Engineer: How does a binder grip a mostly helical surface where exposed leucines lie among charged and polar side chains? It has to cover the greasy parts without leaving buried polar groups unpaired. Our target is an Hpt domain-containing protein from Salinimonas sediminis, and the binder is a nanobody, numbered sequentially along its chain.

Target: MCFCRLTNVCIRLKQAAETNWRRPTNPLFVFLVENIMSELLPIWDQSGALQRLMNKEALLQRVLLMFLDQAEPRLMEIRADINQGRISQAKATTHMLKGSAGEVGAMRLHASLGRLEACLISEPARAADLYNTVAYNYQLFVNEAKHNA

Starting nanobody: EVQLQASGGGLVQAGGSLRLSCAASGRTEYIKTMAWFRQAPGKEREFVTAINWRSGSTSYTDSVKGRFTISRDNAKNTVYLEMNSLKPEDTAVYYCATNFAGTLGGEYDEDNYAYWGQGTQVTVSS

Structure prediction before any mutation:
Amino acid sequence: MCFCRLTNVCIRLKQAAETNWRRPTNPLFVFLVENIMSELLPIWDQSGALQRLMNKEALLQRVLLMFLDQAEPRLMEIRADINQGRISQAKATTHMLKGSAGEVGAMRLHASLGRLEACLISEPARAADLYNTVAYNYQLFVNEAKHNA
Amino acid sequence: EVQLQASGGGLVQAGGSLRLSCAASGRTEYIKTMAWFRQAPGKEREFVTAINWRSGSTSYTDSVKGRFTISRDNAKNTVYLEMNSLKPEDTAVYYCATNFAGTLGGEYDEDNYAYWGQGTQVTVSS
């Protein structure tokens, strides 16, 4: 589907990105880009996940249930590690969960886990806010999975 | 993980009735479709009937339409198969199976079901 249906927004994002590739990014611009990019991703890309699993329906079902069993404990682990300053542990758990989210097709969750992972090294002051976005996207995924049941 | 427990099979005379049950446990909130398949001796496993967990929409193979009824009890996480006017050709091991949210394939294909019960024997004598 053509994302340029929001042509004015797409032009503004392209122009701002070209202008800022070597300079500190304005916090308002970062917020706008992250929100727009998140809304372009599906909460759950079922067909993409199935294609990556060679169209094996039963395998995707098992991957989904394994992800749901592990995800909430891992999220709690990440939050605790952030709160207690265990940044290397938080990053490792975030990385593993990001991989699992991508495998199951949870694309918004996958993207927000990627941002949190990068943030844990470079901008730890943002970690709590980005974790809240991750937790929100996890709930969106769970709700989507229950709805498509 | 989901576990399925099928029960209710047995020996019955032609024209008789049986009721099968399939109870689901575990991650049942993600179930999309529960189905019954059957395998007669020397034959491949075949689709019998399915019910969509949320909508209650049902489907049946032609040879059982009007004789078999699938139903569900969501509170007990159980589906039932009422089998009436049984014929000797209905003799088979009956398996329940379930698929989950995200399944895009059709309900008639056994390869689209990740979890299966152990089966229950139905024998119809003449």

Analyst: All structures and outcomes here come from computation, and none has been checked by experiment. At the start, the binder's CDR1 lies against target Leu65, Leu68, Asp69 and the end of the chain around Lys146. CDR3 covers target Glu57, Gln61 and their neighbours. Each round is compared with the incumbent, the best design so far.

Engineer: What does E107V in CDR3 do?

Analyst: The predicted effect is neutral. Neither glutamate nor valine makes lasting contact with the target here, so the starting design stays.

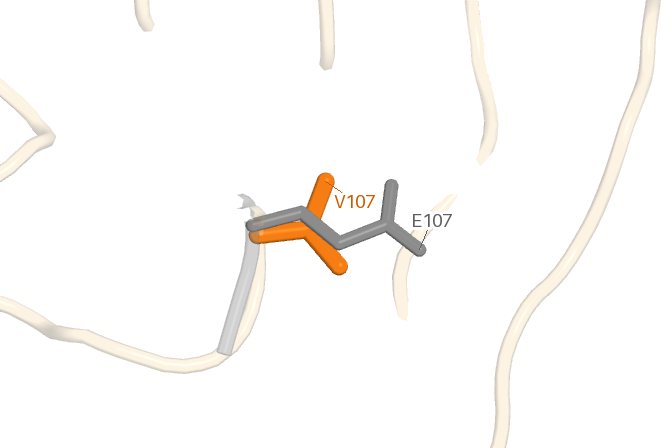
E107V, with the old side chain gray and the new one orange; target residues, blue in these close-ups, are too distant to be drawn here. Dashes in these pictures mark polar contacts in a single prediction; the discussion ignores those that don't recur across predictions.

Engineer: And N99H, also in CDR3?

Analyst: Its predicted effect is negative, and it is dropped. Both residues only graze target Gln61, but a backbone hydrogen bond to Gln61 disappears at binder Ala114 and another appears at Phe100. The bulkier ring may shift the loop.

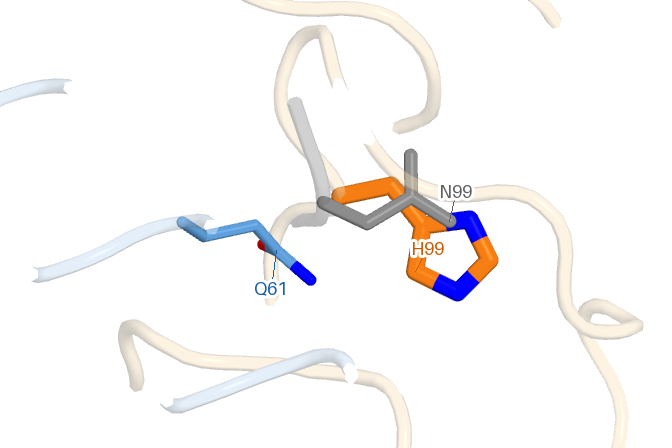
N99H beside target Gln61.

Engineer: What about R27Y in CDR1?

Analyst: The predicted effect is strongly positive. Arg27 forms a salt bridge with target Asp69, rests on Leu68 and hydrogen-bonds to its backbone. Tyr27 lies across Leu65, Leu68 and Asp69, and hydrogen-bonds to Asp69. A ring probably covers the leucines better while still offering the acid a polar partner. Binder Glu29 also gains a salt bridge to target Lys146. This becomes the incumbent.

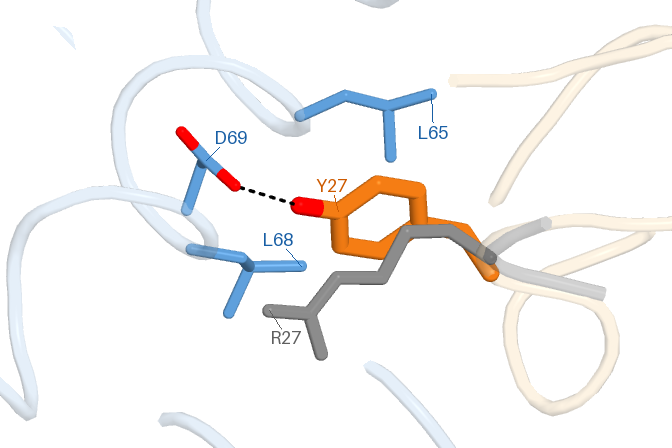
R27Y with target Leu65, Leu68 and Asp69.

Engineer: How do N99T and G102R fare together in CDR3?

Analyst: They have a positive predicted effect, and both are carried forward. Thr99, like the asparagine, hardly reaches target Gln61. Gly102 only skims the surface, whereas Arg102 hydrogen-bonds through its backbone to target Gln46, packs against Ala149 and bonds to that residue's backbone. Binder Lys32 trades its packing on Ala149 for hydrogen bonds to the backbone of Ala145 and Lys146. This round alone cannot divide the credit.

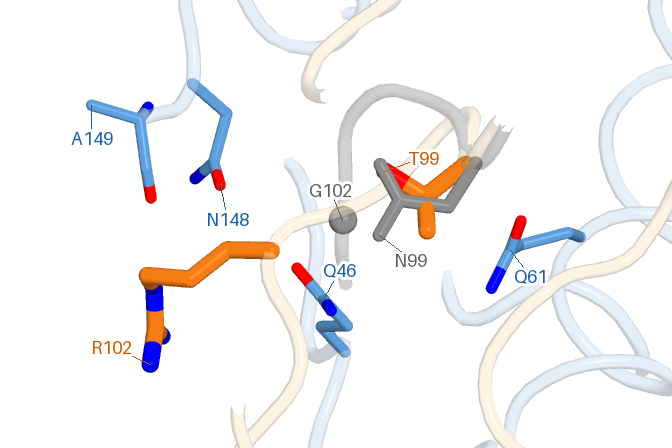
G102R and N99T with target Gln46, Gln61, Asn148 and Ala149, the old binder laid onto the new pose.

Engineer: Next is Y30W in CDR1 with A114H in CDR3.

Analyst: That pair's predicted effect is strongly negative, and it is rejected. In the incumbent, Tyr30 sits against target Leu68, Ala145 and Lys146, and Ala114 against Ala58 and Gln61. The variant has no reliable placement on the target. Both substitutions add bulk, so crowding is plausible, but either could be responsible.

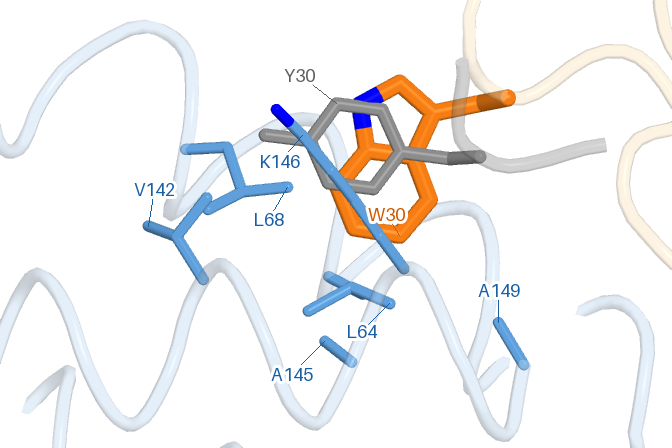
Y30W among target Leu64, Leu68, Val142, Ala145, Lys146 and Ala149.

Engineer: What happens with Y30F alone?

Analyst: A large negative effect is predicted, so Tyr30 stays. Phenylalanine touches the same target residues, and the missing hydroxyl has no evident hydrogen bond to lose. Farther away, binder Thr103 and Leu104 lose contacts with target Glu57, while new bonds form to Gln61. The local contacts do not explain so large a penalty.

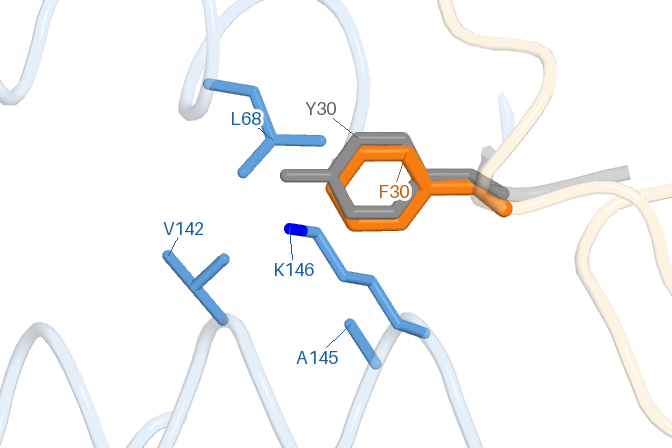
Y30F with target Leu68, Val142, Ala145 and Lys146.

Engineer: And F100V in CDR3?

Analyst: Here the predicted effect is positive, giving a new incumbent. Valine keeps phenylalanine's packing against target Gln61 and Leu65, and its backbone hydrogen bond to Gln61. Binder Thr99 now settles against Gln61 too. A compact hydrophobic side chain may let the loop sit closer to the helix.

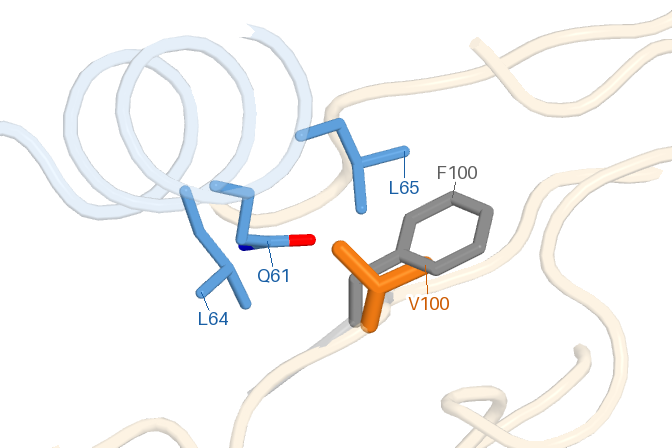
F100V with target Gln61, Leu64 and Leu65.

Engineer: What comes of E29Y in CDR1 plus T98D in CDR3?

Analyst: The predicted effect is heavily negative, with no trustworthy pose, and neither is kept. Tyrosine cannot reproduce Glu29's salt bridge to target Lys146. Aspartate introduces a charge where Thr98 just brushes target Gln61, which might disturb the base of the loop. The two possible causes cannot be separated.

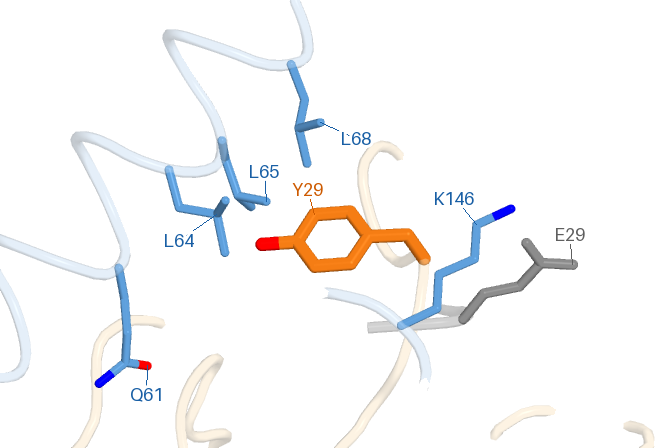
E29Y with target Gln61, Leu64, Leu65, Leu68 and Lys146, the variant laid onto the earlier design's pose.

Engineer: Does reversing a CDR3 charge with D111R matter?

Analyst: Its predicted effect is negligible, and the incumbent stands. Either residue makes only glancing contact with target Ala58, so the charge here probably has little to act on.

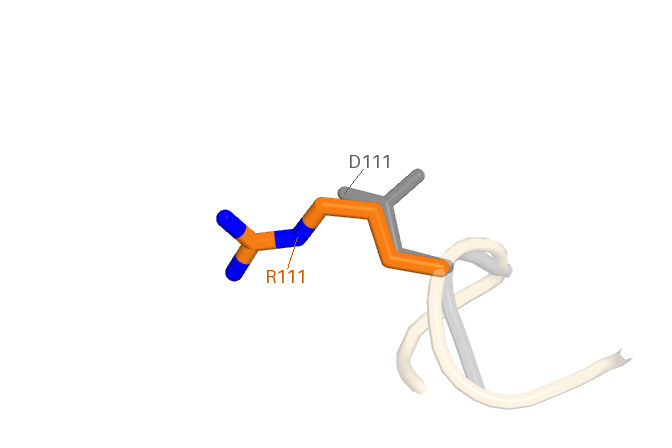
D111R, with no target residue near enough to be drawn.

Engineer: Suppose Y30F is combined with K32V in CDR1.

Analyst: Then the predicted effect is negative, and both are discarded. Phe30 extends its packing to target Leu65 and Val142. Val32, however, cannot make lysine's hydrogen bonds to the backbone of target Ala145 and Lys146, and scarcely reaches Asn148. Binder Tyr27 also leaves target Leu68. The penalty is milder than for Y30F alone, though against a different incumbent, so valine's share is unclear.

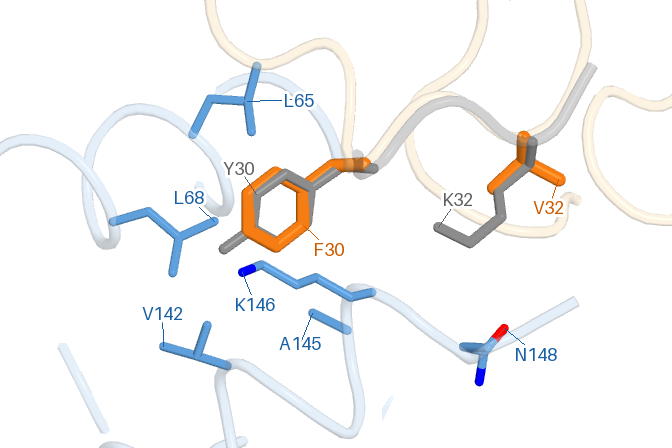
Y30F and K32V with target Leu65, Leu68, Val142, Ala145, Lys146 and Asn148.

Engineer: What does R102I do in CDR3?

Analyst: It has a negative predicted effect, so arginine remains. Isoleucine packs against target Trp44, Glu57, Leu60 and Gln61, but gives up the bond to Gln46 and the contact with Ala149. Binder Lys32 moves its hydrogen bonding from the backbone of target Ala145 and Lys146 to that of Asn148. The new packing apparently fails to repay the lost polar arrangement.

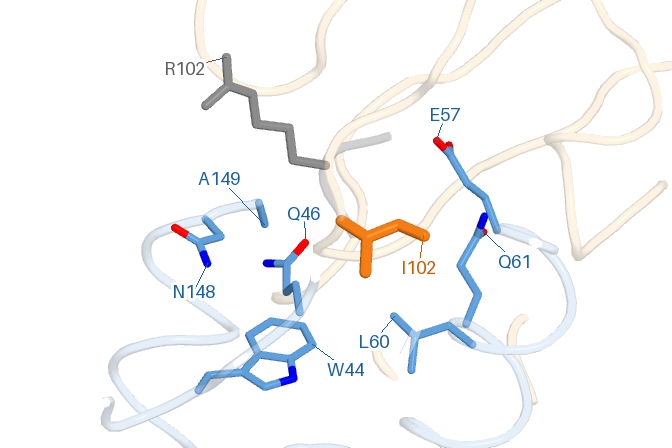
R102I with target Trp44, Gln46, Glu57, Leu60, Gln61, Asn148 and Ala149.

Engineer: How about A114V, later in that loop?

Analyst: The effect is predicted to be negative, and alanine is retained. Valine keeps the contacts with target Ala58, Gln61 and Arg62, and adds packing against Arg62. Yet binder Thr99 comes off Gln61, and Gly105 loses its backbone bond to target Glu57. The branched side chain may prop the loop away from the helix.

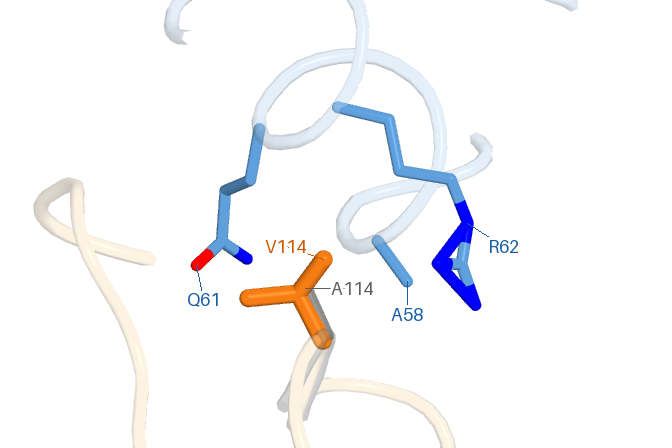
A114V with target Ala58, Gln61 and Arg62.

Engineer: And Y30E in CDR1 together with T99V in CDR3?

Analyst: Their predicted effect is sharply negative, leaving no dependable pose, and the incumbent holds. Glutamate puts a charge where the ring lies against target Leu68 and Ala145, which is probably costly. Valine removes the hydroxyl from Thr99, beside target Gln61. Neither substitution is isolated.

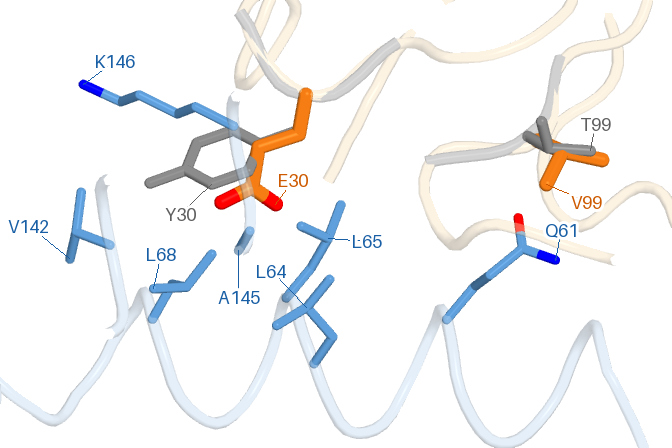
Y30E and T99V with target Gln61, Leu64, Leu65, Leu68, Val142, Ala145 and Lys146, the variant laid onto the earlier design's pose.

Engineer: What about T103L in CDR3?

Analyst: The predicted effect is essentially nil, so it is not adopted. Leucine rests on target Glu57 as threonine does, and binder Leu104 picks up contact with target Ser47. The hydroxyl seems dispensable here.

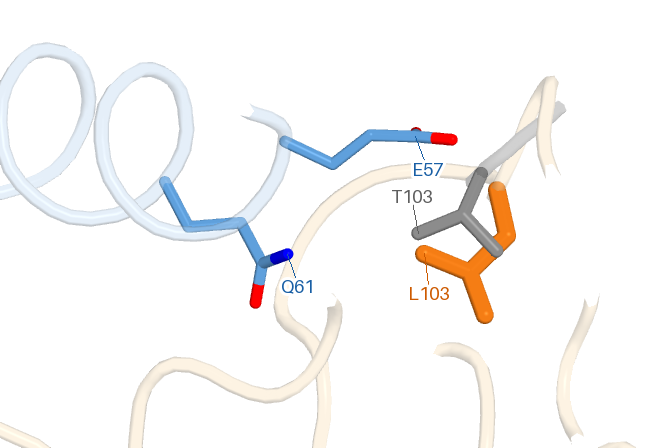
T103L with target Glu57 and Gln61.

Engineer: What does K32L do by itself in CDR1?

Analyst: It brings a large negative predicted effect, and lysine stays. Leucine packs against target Lys146 but cannot donate hydrogen bonds to the backbone there or at Ala145. Carbonyls at the end of a helix often lack partners, which likely suits lysine's ammonium group. Binder Tyr30 gains contacts, but Tyr27 loses its packing on target Leu68 and its bonds to Asp69, suggesting that CDR1 shifts as a whole.

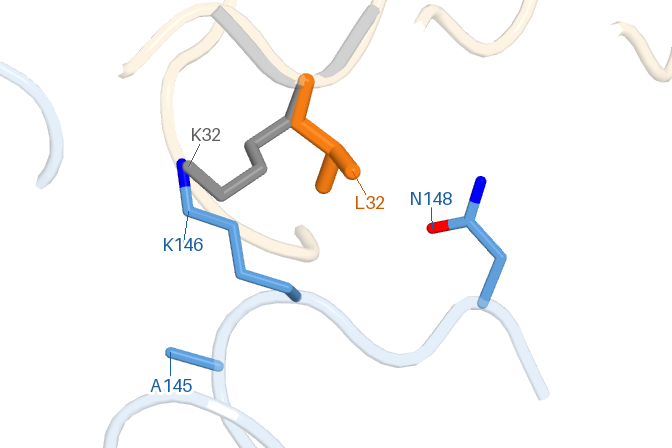
K32L with target Ala145, Lys146 and Asn148, the old binder laid onto the new pose.

Engineer: What if R102G restores the original CDR3 glycine?

Analyst: The predicted effect is negative, and Arg102 is kept. Glycine loses the bond to target Gln46 and the packing on Ala149. As with isoleucine, binder Lys32 lets go of the backbone of target Ala145 and Lys146, so arginine may help hold that arrangement. Because Thr99 is still present, this shows that arginine contributes in its own right.

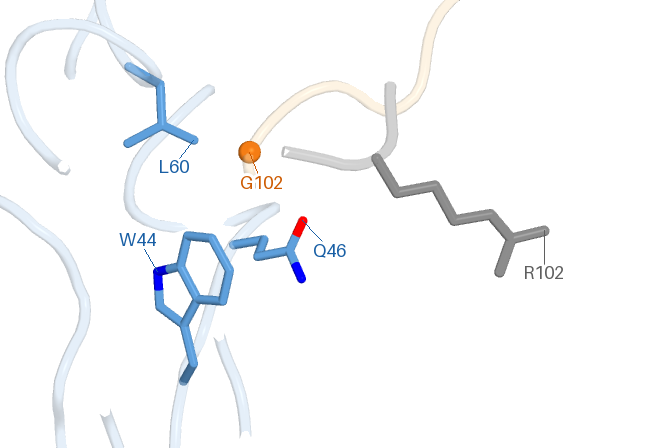
R102G with target Trp44, Gln46 and Leu60, the old binder laid onto the new pose.

Engineer: And Y27R with R102G, reverting a residue in both CDR1 and CDR3?

Analyst: Together they give a negative predicted effect, and the incumbent is unchanged. Arg27 recovers its salt bridge to target Asp69 and its bond to the Leu68 backbone, but packs only against Leu65. Gly102 again merely skims the target. Binder Glu29 loses its salt bridge, and Lys32 its bonds to the target backbone. The penalty is smaller than the earlier gain from R27Y would suggest, so these effects may not simply add.

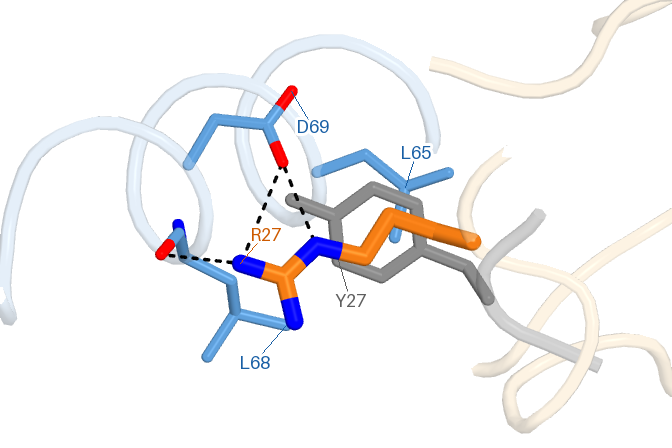
Y27R with target Leu65, Leu68 and Asp69.

Engineer: Which design is best overall?

Analyst: The one carrying R27Y, N99T, F100V and G102R. Its predicted effect relative to the start is strongly positive, and its interface is modelled with confidence.

Final nanobody: EVQLQASGGGLVQAGGSLRLSCAASGYTEYIKTMAWFRQAPGKEREFVTAINWRSGSTSYTDSVKGRFTISRDNAKNTVYLEMNSLKPEDTAVYYCATTVARTLGGEYDEDNYAYWGQGTQVTVSS

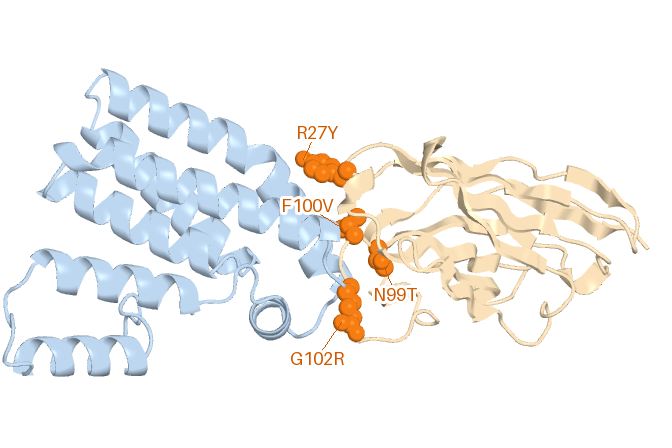
The whole final complex, with the target pale blue, the binder pale orange and the side chains that differ from the start as orange spheres.

Engineer: So what does this target want from a binder?

Analyst: In CDR1, the predictions favor a ring with a polar tip at position 27, covering target Leu65 and Leu68 while bonding to Asp69. They favor keeping Tyr30 against target Leu68, Ala145 and Lys146, and Lys32 as a donor to the backbone at that helix end. Glu29 pairs with target Lys146, though its value is never isolated.

In CDR3, they favor compact side chains around target Gln61, namely Val100, Ala114 and, less certainly, Thr99. Arg102 reaches toward target Ala149, while the backbone of binder Leu104, Gly105 and Asn112 bonds to target Glu57 and Gln61. Positions 103, 107 and 111 tolerate the substitutions tried.

The predictions disfavor replacing Tyr30, even with phenylalanine, adding bulk at 99 or 114, and trading Lys32 or Arg102 for hydrophobic residues. Extra packing at one position is a poor bargain here when it comes with lost hydrogen bonds elsewhere in the interface.